The target was a BrnT family toxin from Chloroflexota, a member of a family of bacterial toxin–antitoxin ribonucleases. The site on it combined a helical face, bearing both hydrophobic and acidic side chains, with an adjoining strand. The binder was a nanobody, numbered sequentially along its chain. All structures and binding outcomes described here were computed predictions, not measurements.

The target sequence was: MEYKIINHCRCGQVNVYRFWWDEQNIEHIANHGVEPYEAELVIAHARLIRKAGRGKYVAYGQTDSGRYLMVVYAPKDRSRLRVVTARDMTLNEKRQFRN

The starting nanobody was: EVQLVESGGGLVQPGGSLRLSCAASGRTYSPGYMAWYRQAPGKGRELVAGINYFGNTNYADSVKGRFTISRDNAKNTLYLQMNSLRPEDTAVYYCVAAYSLLFSRSGFDEGDFQYWGQGTLVTVSS

Predicted structure:
Amino acid sequence: MEYKIINHCRCGQVNVYRFWWDEQNIEHIANHGVEPYEAELVIAHARLIRKAGRGKYVAYGQTDSGRYLMVVYAPKDRSRLRVVTARDMTLNEKRQFRN
Amino acid sequence: EVQLVESGGGLVQPGGSLRLSCAASGRTYSPGYMAWYRQAPGKGRELVAGINYFGNTNYADSVKGRFTISRDNAKNTLYLQMNSLRPEDTAVYYCVAAYSLLFSRSGFDEGDFQYWGQGTLVTVSS
Repeated sequence: MEYKIINHCRCGQVNVYRFWWDEQNIEHIANHGVEPYEAELVIAHARLIRKAGRGKYVAYGQTDSGRYLMVVYAPKDRSRLRVVTARDMTLNEKRQFRN
Repeated sequence: EVQLVESGGGLVQPGGSLRLSCAASGRTYSPGYMAWYRQAPGKGRELVAGINYFGNTNYADSVKGRFTISRDNAKNTLYLQMNSLRPEDTAVYYCVAAYSLLFSRSGFDEGDFQYWGQGTLVTVSS
């Protein structure tokens, strides 16, 4: 599976990738206190992305406010990504991320 | 439930100025993107200007240099400063919001916006 990497300046400019948001995935990440724009930001600027199996990926990164998140996403189609879940990193994940 | 309420419309002479405001109320997730659409009598809706959470803007060619979009993220309020108004700017102006930060370079589908205001009328006439 291939997807376009979001390339832009640090000004936050959006590229060709779109995210699929519906009430289900928005409410799911809201249960972890994560807003859609935070999840998008982490995916866009992820320093660490890992395959999670079953066509899913995990992005690790920080939001603009410095929050450490992990974001699970999958391709919806050739041009869109669906966020499956997002939450704060565990202590072990932070150690691995900072390493 | 989020509600978008527009204000600032009215009657203005050609060459004049108006400032539109749009306030979000109710349960809020911070919108990644907000925009103004307009619909002139007998025409379809068109995107006028949009702005993402970080301040990146997009303008229709017909309004570039005359209109300025801005937003206040702390208040979830969207603004449109309209200068050098022309009779062809006469329309109902709608505030819209989307969850996503993404600013499509190929154009927005109206279905990308989850929330639509009821509109505010701008009439440019002598």

In the binder's CDR1, Tyr29 lay against target Ile26 and Ala30, while Ser30 hydrogen-bonded to target Glu35. In CDR2, Tyr53 met target Tyr37, and Phe54 met target Leu41 and Asp64. In CDR3, Tyr99 rested on target Trp21, Ile26 and Pro36, Ser100 and the Leu101 backbone bonded to target Glu40, and Asp112 paired with target Arg18. Each design was made by changing the best binder so far, called the incumbent.

After the introduction of phenylalanine in place of both Tyr99 and Leu101, histidine in place of Leu102 and threonine in place of Phe103, the binder was predicted to bind more loosely. No reliable pose emerged. Disturbed packing against target Trp21 or Tyr37 was a possible cause, but no single change could be blamed.

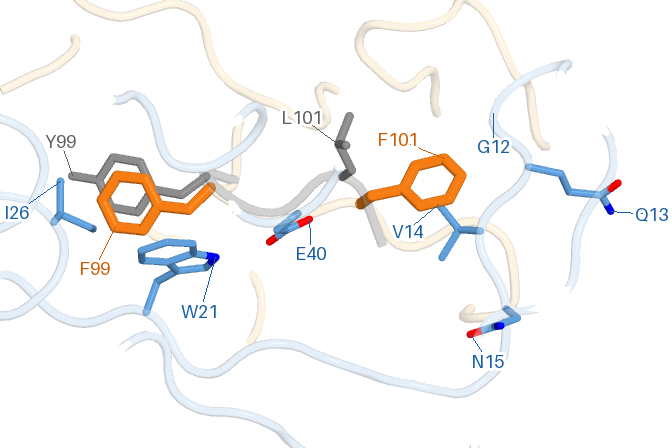
Phenylalanine in place of Tyr99 and Leu101, overlaid on the earlier pose near target Trp21, Ile26 and Glu40, with old side chains gray, new ones orange and target residues blue. Each close-up shows one of several predicted models, with close polar atoms joined by dashes; the text counts only contacts that most of the models share.

When threonine in place of Asn52 and arginine in place of Leu102 were modeled, the complex was greatly destabilized. Asn52 had held no steady contact and Leu102 had only grazed target Glu40, so the old contacts did not explain why the pose became uncertain.

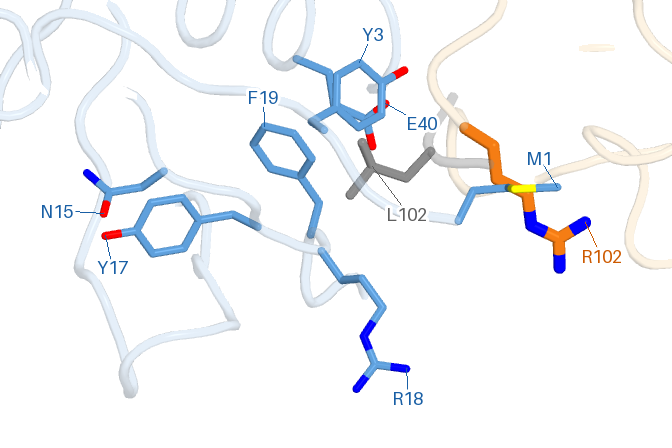
Arginine in place of Leu102, with target Tyr3, Arg18 and Glu40.

Judged against the incumbent, methionine in place of Asn52 with lysine in place of Gly107 conferred much weaker predicted binding. The binder could not be placed with confidence. Gly107 had brushed target Arg18, where a lysine might have met charge repulsion, although this design, like the previous one, also removed Asn52.

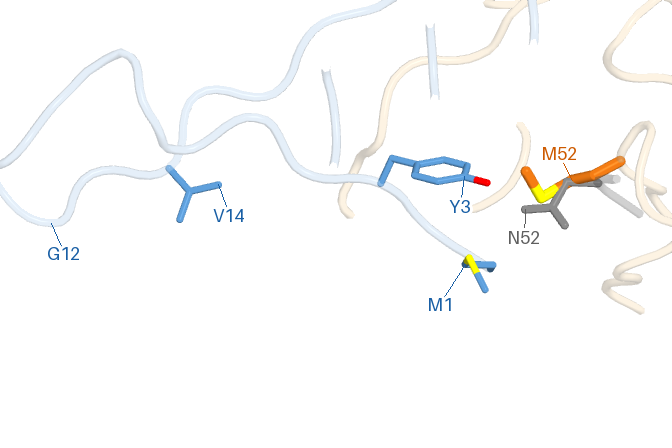
Methionine in place of Asn52, with target Met1 and Tyr3.

With leucine in place of Phe113 and asparagine in place of Gln114, the binder was predicted to bind more tightly, and it became the incumbent. Neither position touched the target steadily before or after, leaving the gain unexplained by contacts.

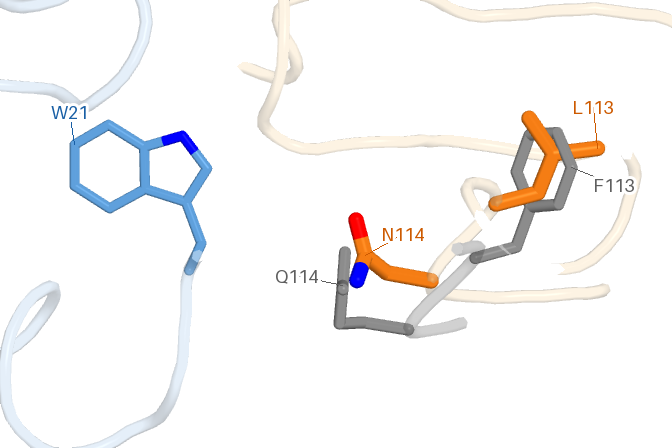
Leucine in place of Phe113 and asparagine in place of Gln114, with target Trp21.

When alanine in place of Leu102 and serine in place of Asp112 were modeled, the complex was greatly stabilized, and both changes were kept. The pose shifted, and Ala102 settled against target Tyr3. Position 112 exchanged its salt bridge to target Arg18 for a hydrogen bond to the backbone of target Trp21. Binder Asp109 took over the bridge, and binder Leu113 bonded to Trp21 backbone to backbone. The smaller side chains may have let CDR3 lie closer along the target strand.

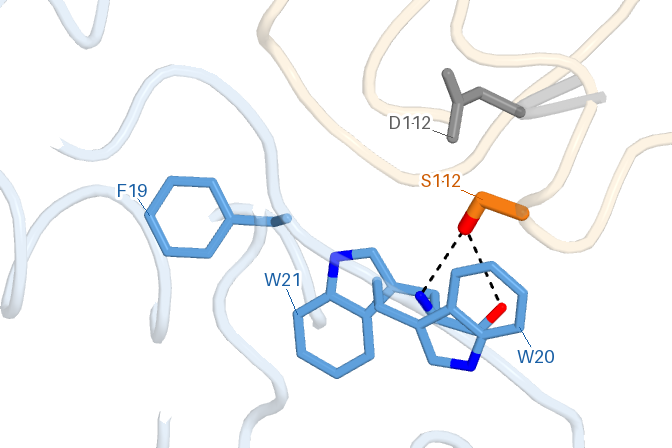
Serine in place of Asp112 near target Phe19, Trp20 and Trp21, with the old binder overlaid on the new pose.

Relative to this incumbent, phenylalanine in place of Tyr53 with tyrosine in place of Ser100 sharply diminished predicted binding. No dependable pose remained. Tyr53 had leaned on target Tyr37, and Ser100 had bonded to target Glu40 in a space perhaps too small for an aromatic ring.

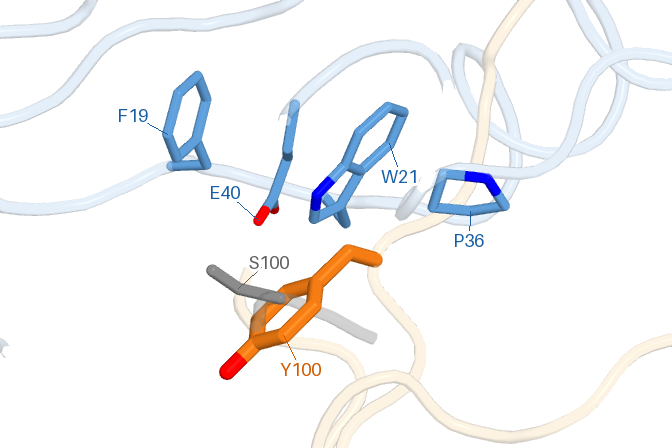
Tyrosine in place of Ser100, overlaid on the earlier pose near target Trp21, Pro36 and Glu40.

After aspartate was put in place of both Asn52 and Ser104, the binder was expected to bind far more loosely. Position 104 traded packing on target Tyr3 for a salt bridge to target Arg18, while position 52 stayed out of steady contact. All three designs lacking Asn52 had fared badly, suggesting that it supported the binder's own loops, though none isolated it.

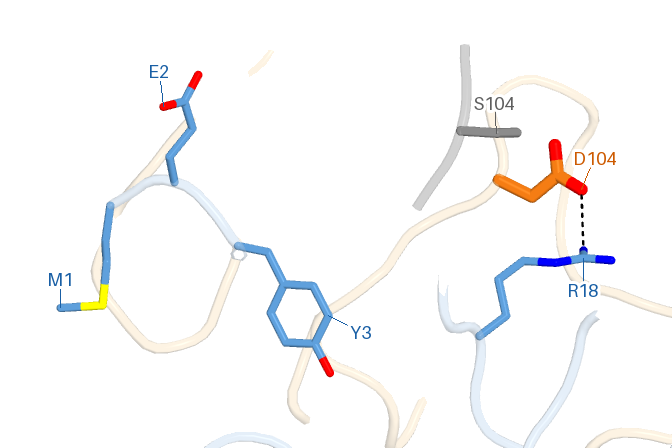
Aspartate in place of Ser104, with target Tyr3 and Arg18.

Modeling phenylalanine in place of Leu101 and tyrosine in place of Asp109 strongly destabilized the complex, leaving its arrangement uncertain. Leu101 had fitted against target Ile5, Tyr37 and Leu41, and Asp109 had paired with target Arg18 and Arg80. Either crowding of the hydrophobic patch or loss of the negative charge could have been responsible.

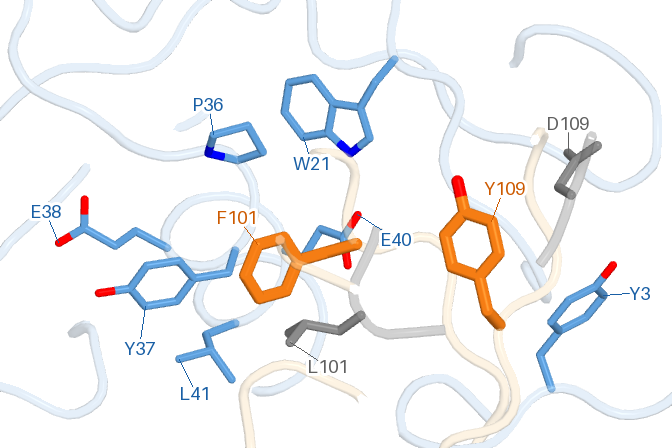
Phenylalanine in place of Leu101 and tyrosine in place of Asp109, overlaid on the earlier pose with target Tyr37, Glu40 and Leu41.

Against the incumbent, glutamate in place of Asn56 with serine in place of Phe103 conferred weaker predicted binding. Glu56 reached target Met1 and binder Leu101 gained target Tyr3, while position 103 remained at the fringe of the interface. These contacts offered no clear reason for the decline.

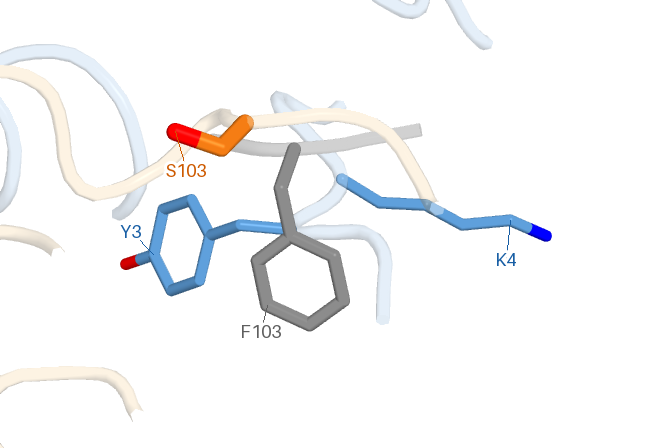
Serine in place of Phe103, with target Tyr3 and Lys4.

With methionine in place of Tyr29, tyrosine in place of Ser30, aspartate in place of Phe103 and tryptophan in place of Ser104, the binder was predicted to bind much more loosely. Its placement was unresolved. The changes put at risk CDR1's hold on target Ile26, Ala30 and Glu35, along with Ser104's contact with target Tyr3.

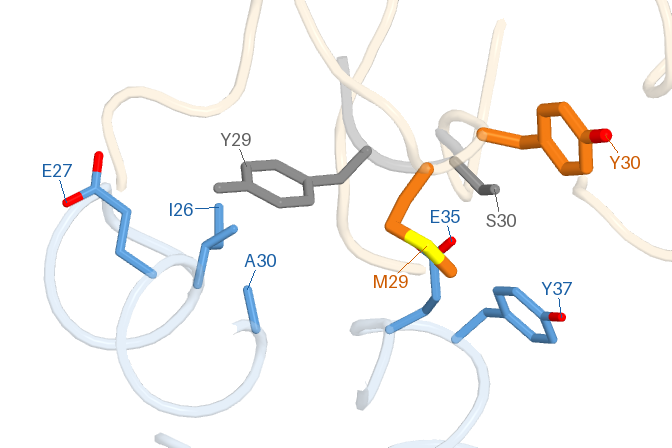
Methionine in place of Tyr29 and tyrosine in place of Ser30, overlaid on the earlier pose near target Ile26, Ala30 and Glu35.

When phenylalanine in place of Tyr53, valine in place of Phe54, tyrosine in place of Thr57 and arginine in place of Leu101 were modeled, the complex was severely destabilized and had no trustworthy pose. Phe54 and Leu101 had both covered target Tyr37 and Leu41. Shrinking one and charging the other plausibly spoiled that hydrophobic fit.

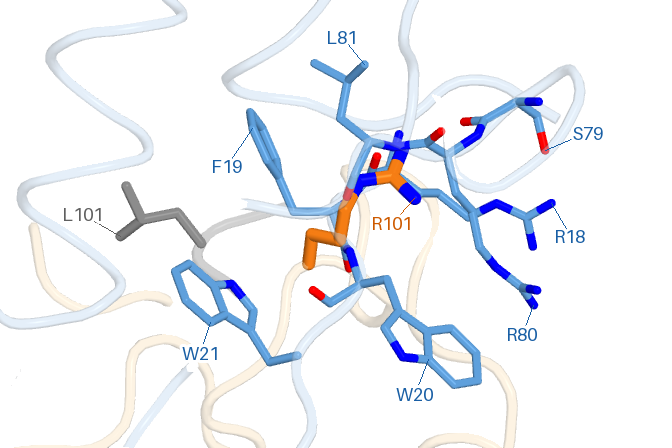
Arginine in place of Leu101, overlaid on the earlier pose with target Arg18, Trp21 and Arg80.

Compared with the incumbent, glutamate in place of Tyr53, glycine in place of Ser100, aspartate in place of Ser104 and lysine in place of Ser112 conferred greatly diminished predicted binding. The new contacts could not be assigned, but the serine hydroxyls that had bonded to target Glu40 and Trp21 were gone, as was the ring at position 53 that had met target Tyr37.

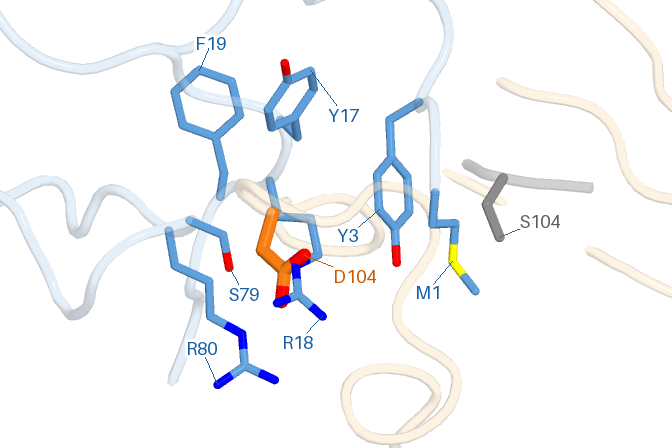
Aspartate in place of Ser104, overlaid on the earlier pose with target Tyr3, Arg18 and Arg80.

After receiving isoleucine in place of Ser30, phenylalanine in place of Pro31, aspartate in place of Ser104 and threonine in place of Glu110, the binder was expected to bind more tightly, and all four changes were carried forward. Ile30 gave up the side-chain hydrogen bond to target Glu35 but kept the backbone one, and lay against both Glu35 and Tyr37. Asp104 only skimmed target Glu2, and Phe31 and Thr110 made no lasting contact. The larger nonpolar surface at position 30 was a plausible but unproven source of the gain.

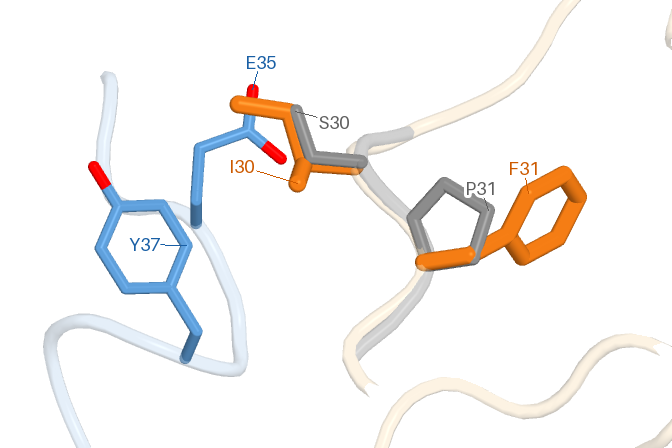
Isoleucine in place of Ser30 and phenylalanine in place of Pro31, with target Glu35 and Tyr37.

When proline in place of Ile30, phenylalanine in place of Tyr33, leucine in place of Phe54 and alanine in place of Ser112 were modeled, the complex was destabilized. Proline, which has no amide hydrogen, lost the backbone bond to target Glu35, and alanine lacked the hydroxyl that had bonded to target Trp21. Leu54 kept target Leu41 but exchanged Tyr37 and Asp64 for Tyr3. A new salt bridge from binder Asp104 to target Arg18 apparently did not compensate.

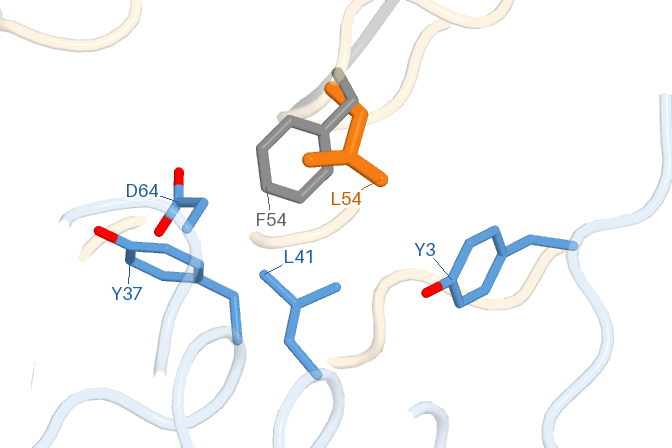
Leucine in place of Phe54, with target Tyr3, Tyr37, Leu41 and Asp64.

Judged against the incumbent, leucine in place of Asp109 with isoleucine in place of Ser112 conferred far weaker predicted binding. Position 109 lost its salt bridge to target Arg80. Ile112 rested on target Arg18 and binder Leu113 on target Trp21, but neither hydrogen-bonded to Trp21 any longer. Nonpolar contact seemed a poor substitute for polar pairing here.

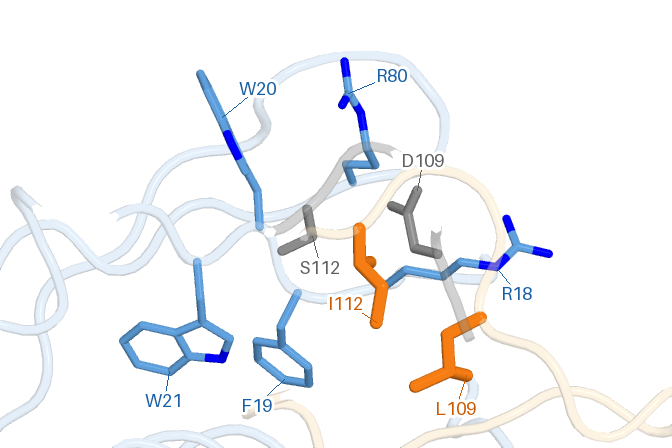
Leucine in place of Asp109 and isoleucine in place of Ser112, with target Arg18, Trp21 and Arg80.

With leucine back in place of Ala102 and aspartate back in place of Ser112, the binder was predicted to bind much more loosely. The pose moved, Asp112 rejoined target Arg18, and binder Phe103 found target Phe19 and Ala44. However, position 102 left target Tyr3, and binder positions 112 and 113 lost their bonds to target Trp21, supporting the idea that the smaller pair allowed pairing along the strand.

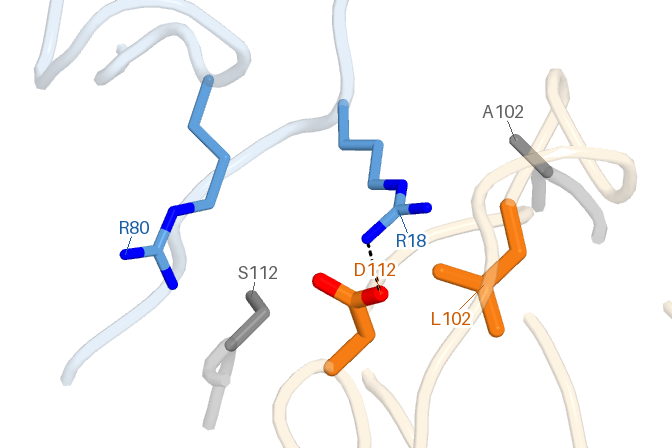
Leucine in place of Ala102 and aspartate in place of Ser112, with target Arg18 and Arg80 and the old binder overlaid on the new pose.

Modeling tyrosine in place of Phe54 and aspartate in place of Ser112 destabilized the complex. Tyr54 kept target Asp64 but lost Tyr37 and Leu41. Asp112 bridged to target Arg18 and Arg80, yet the hydrogen bonds to target Trp21 again disappeared. Because Ala102 was still present, this suggested that those bonds depended on position 112.

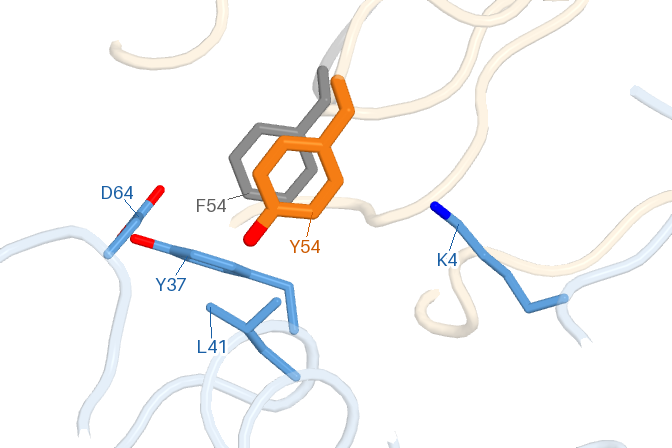
Tyrosine in place of Phe54, with target Tyr37, Leu41 and Asp64.

Relative to the incumbent, phenylalanine in place of both Tyr29 and Tyr99 diminished predicted binding. Phe99 preserved the tyrosine's packing, but Phe29 lost target Ala30, and binder Ile30 lost its backbone bond to target Glu35, although binder Asp104 gained a bridge to target Arg18. One or both hydroxyls may have helped to seat the loops.

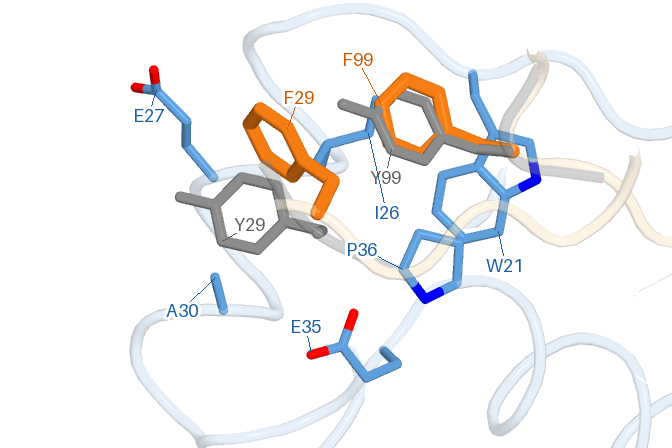
Phenylalanine in place of Tyr29 and Tyr99, with target Trp21, Ile26, Ala30 and Glu35.

The best design overall carried Ile30, Phe31, Ala102, Asp104, Thr110, Ser112, Leu113 and Asn114. It had a confidently modeled interface and was predicted to bind far better than the starting nanobody.

Its sequence was: EVQLVESGGGLVQPGGSLRLSCAASGRTYIFGYMAWYRQAPGKGRELVAGINYFGNTNYADSVKGRFTISRDNAKNTLYLQMNSLRPEDTAVYYCVAAYSLAFDRSGFDTGSLNYWGQGTLVTVSS

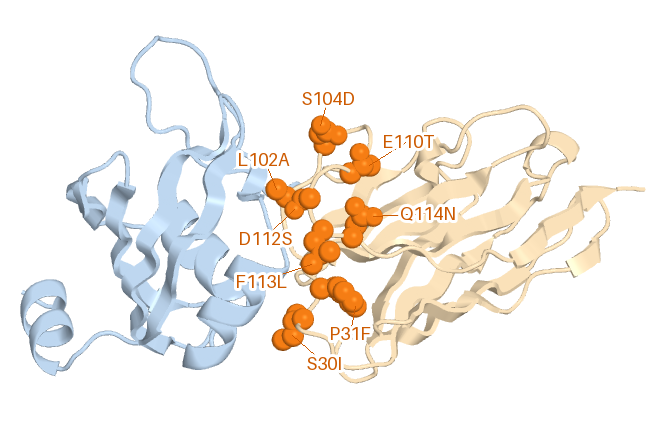
The whole final complex, with the target pale blue, the binder pale orange and the side chains that differ from the start as orange spheres.

On the target's helical face, the predictions favored aromatic and aliphatic side chains: binder Tyr29 and Tyr99 around target Ile26, and binder Ile30, Tyr53, Phe54 and Leu101 around target Tyr37. This packing was accompanied by hydrogen bonds from the backbone of binder position 30 to target Glu35, and from binder Ser100 and the Leu101 backbone to target Glu40. The clearest preference was for a pair of small CDR3 residues, alanine at 102 against target Tyr3 and serine at 112, which joined the Leu113 backbone in bonding to the backbone of target Trp21. Binder Asp109 supplied the negative charge beside target Arg18 and Arg80.

The predictions disfavored designs that replaced binder Asn52 or Ser112, put bulkier or charged residues at positions 100 to 102, or gave up packing and backbone hydrogen bonds for additional salt bridges. Because the changes always came in groups, these preferences were firmer for combinations than for any single residue.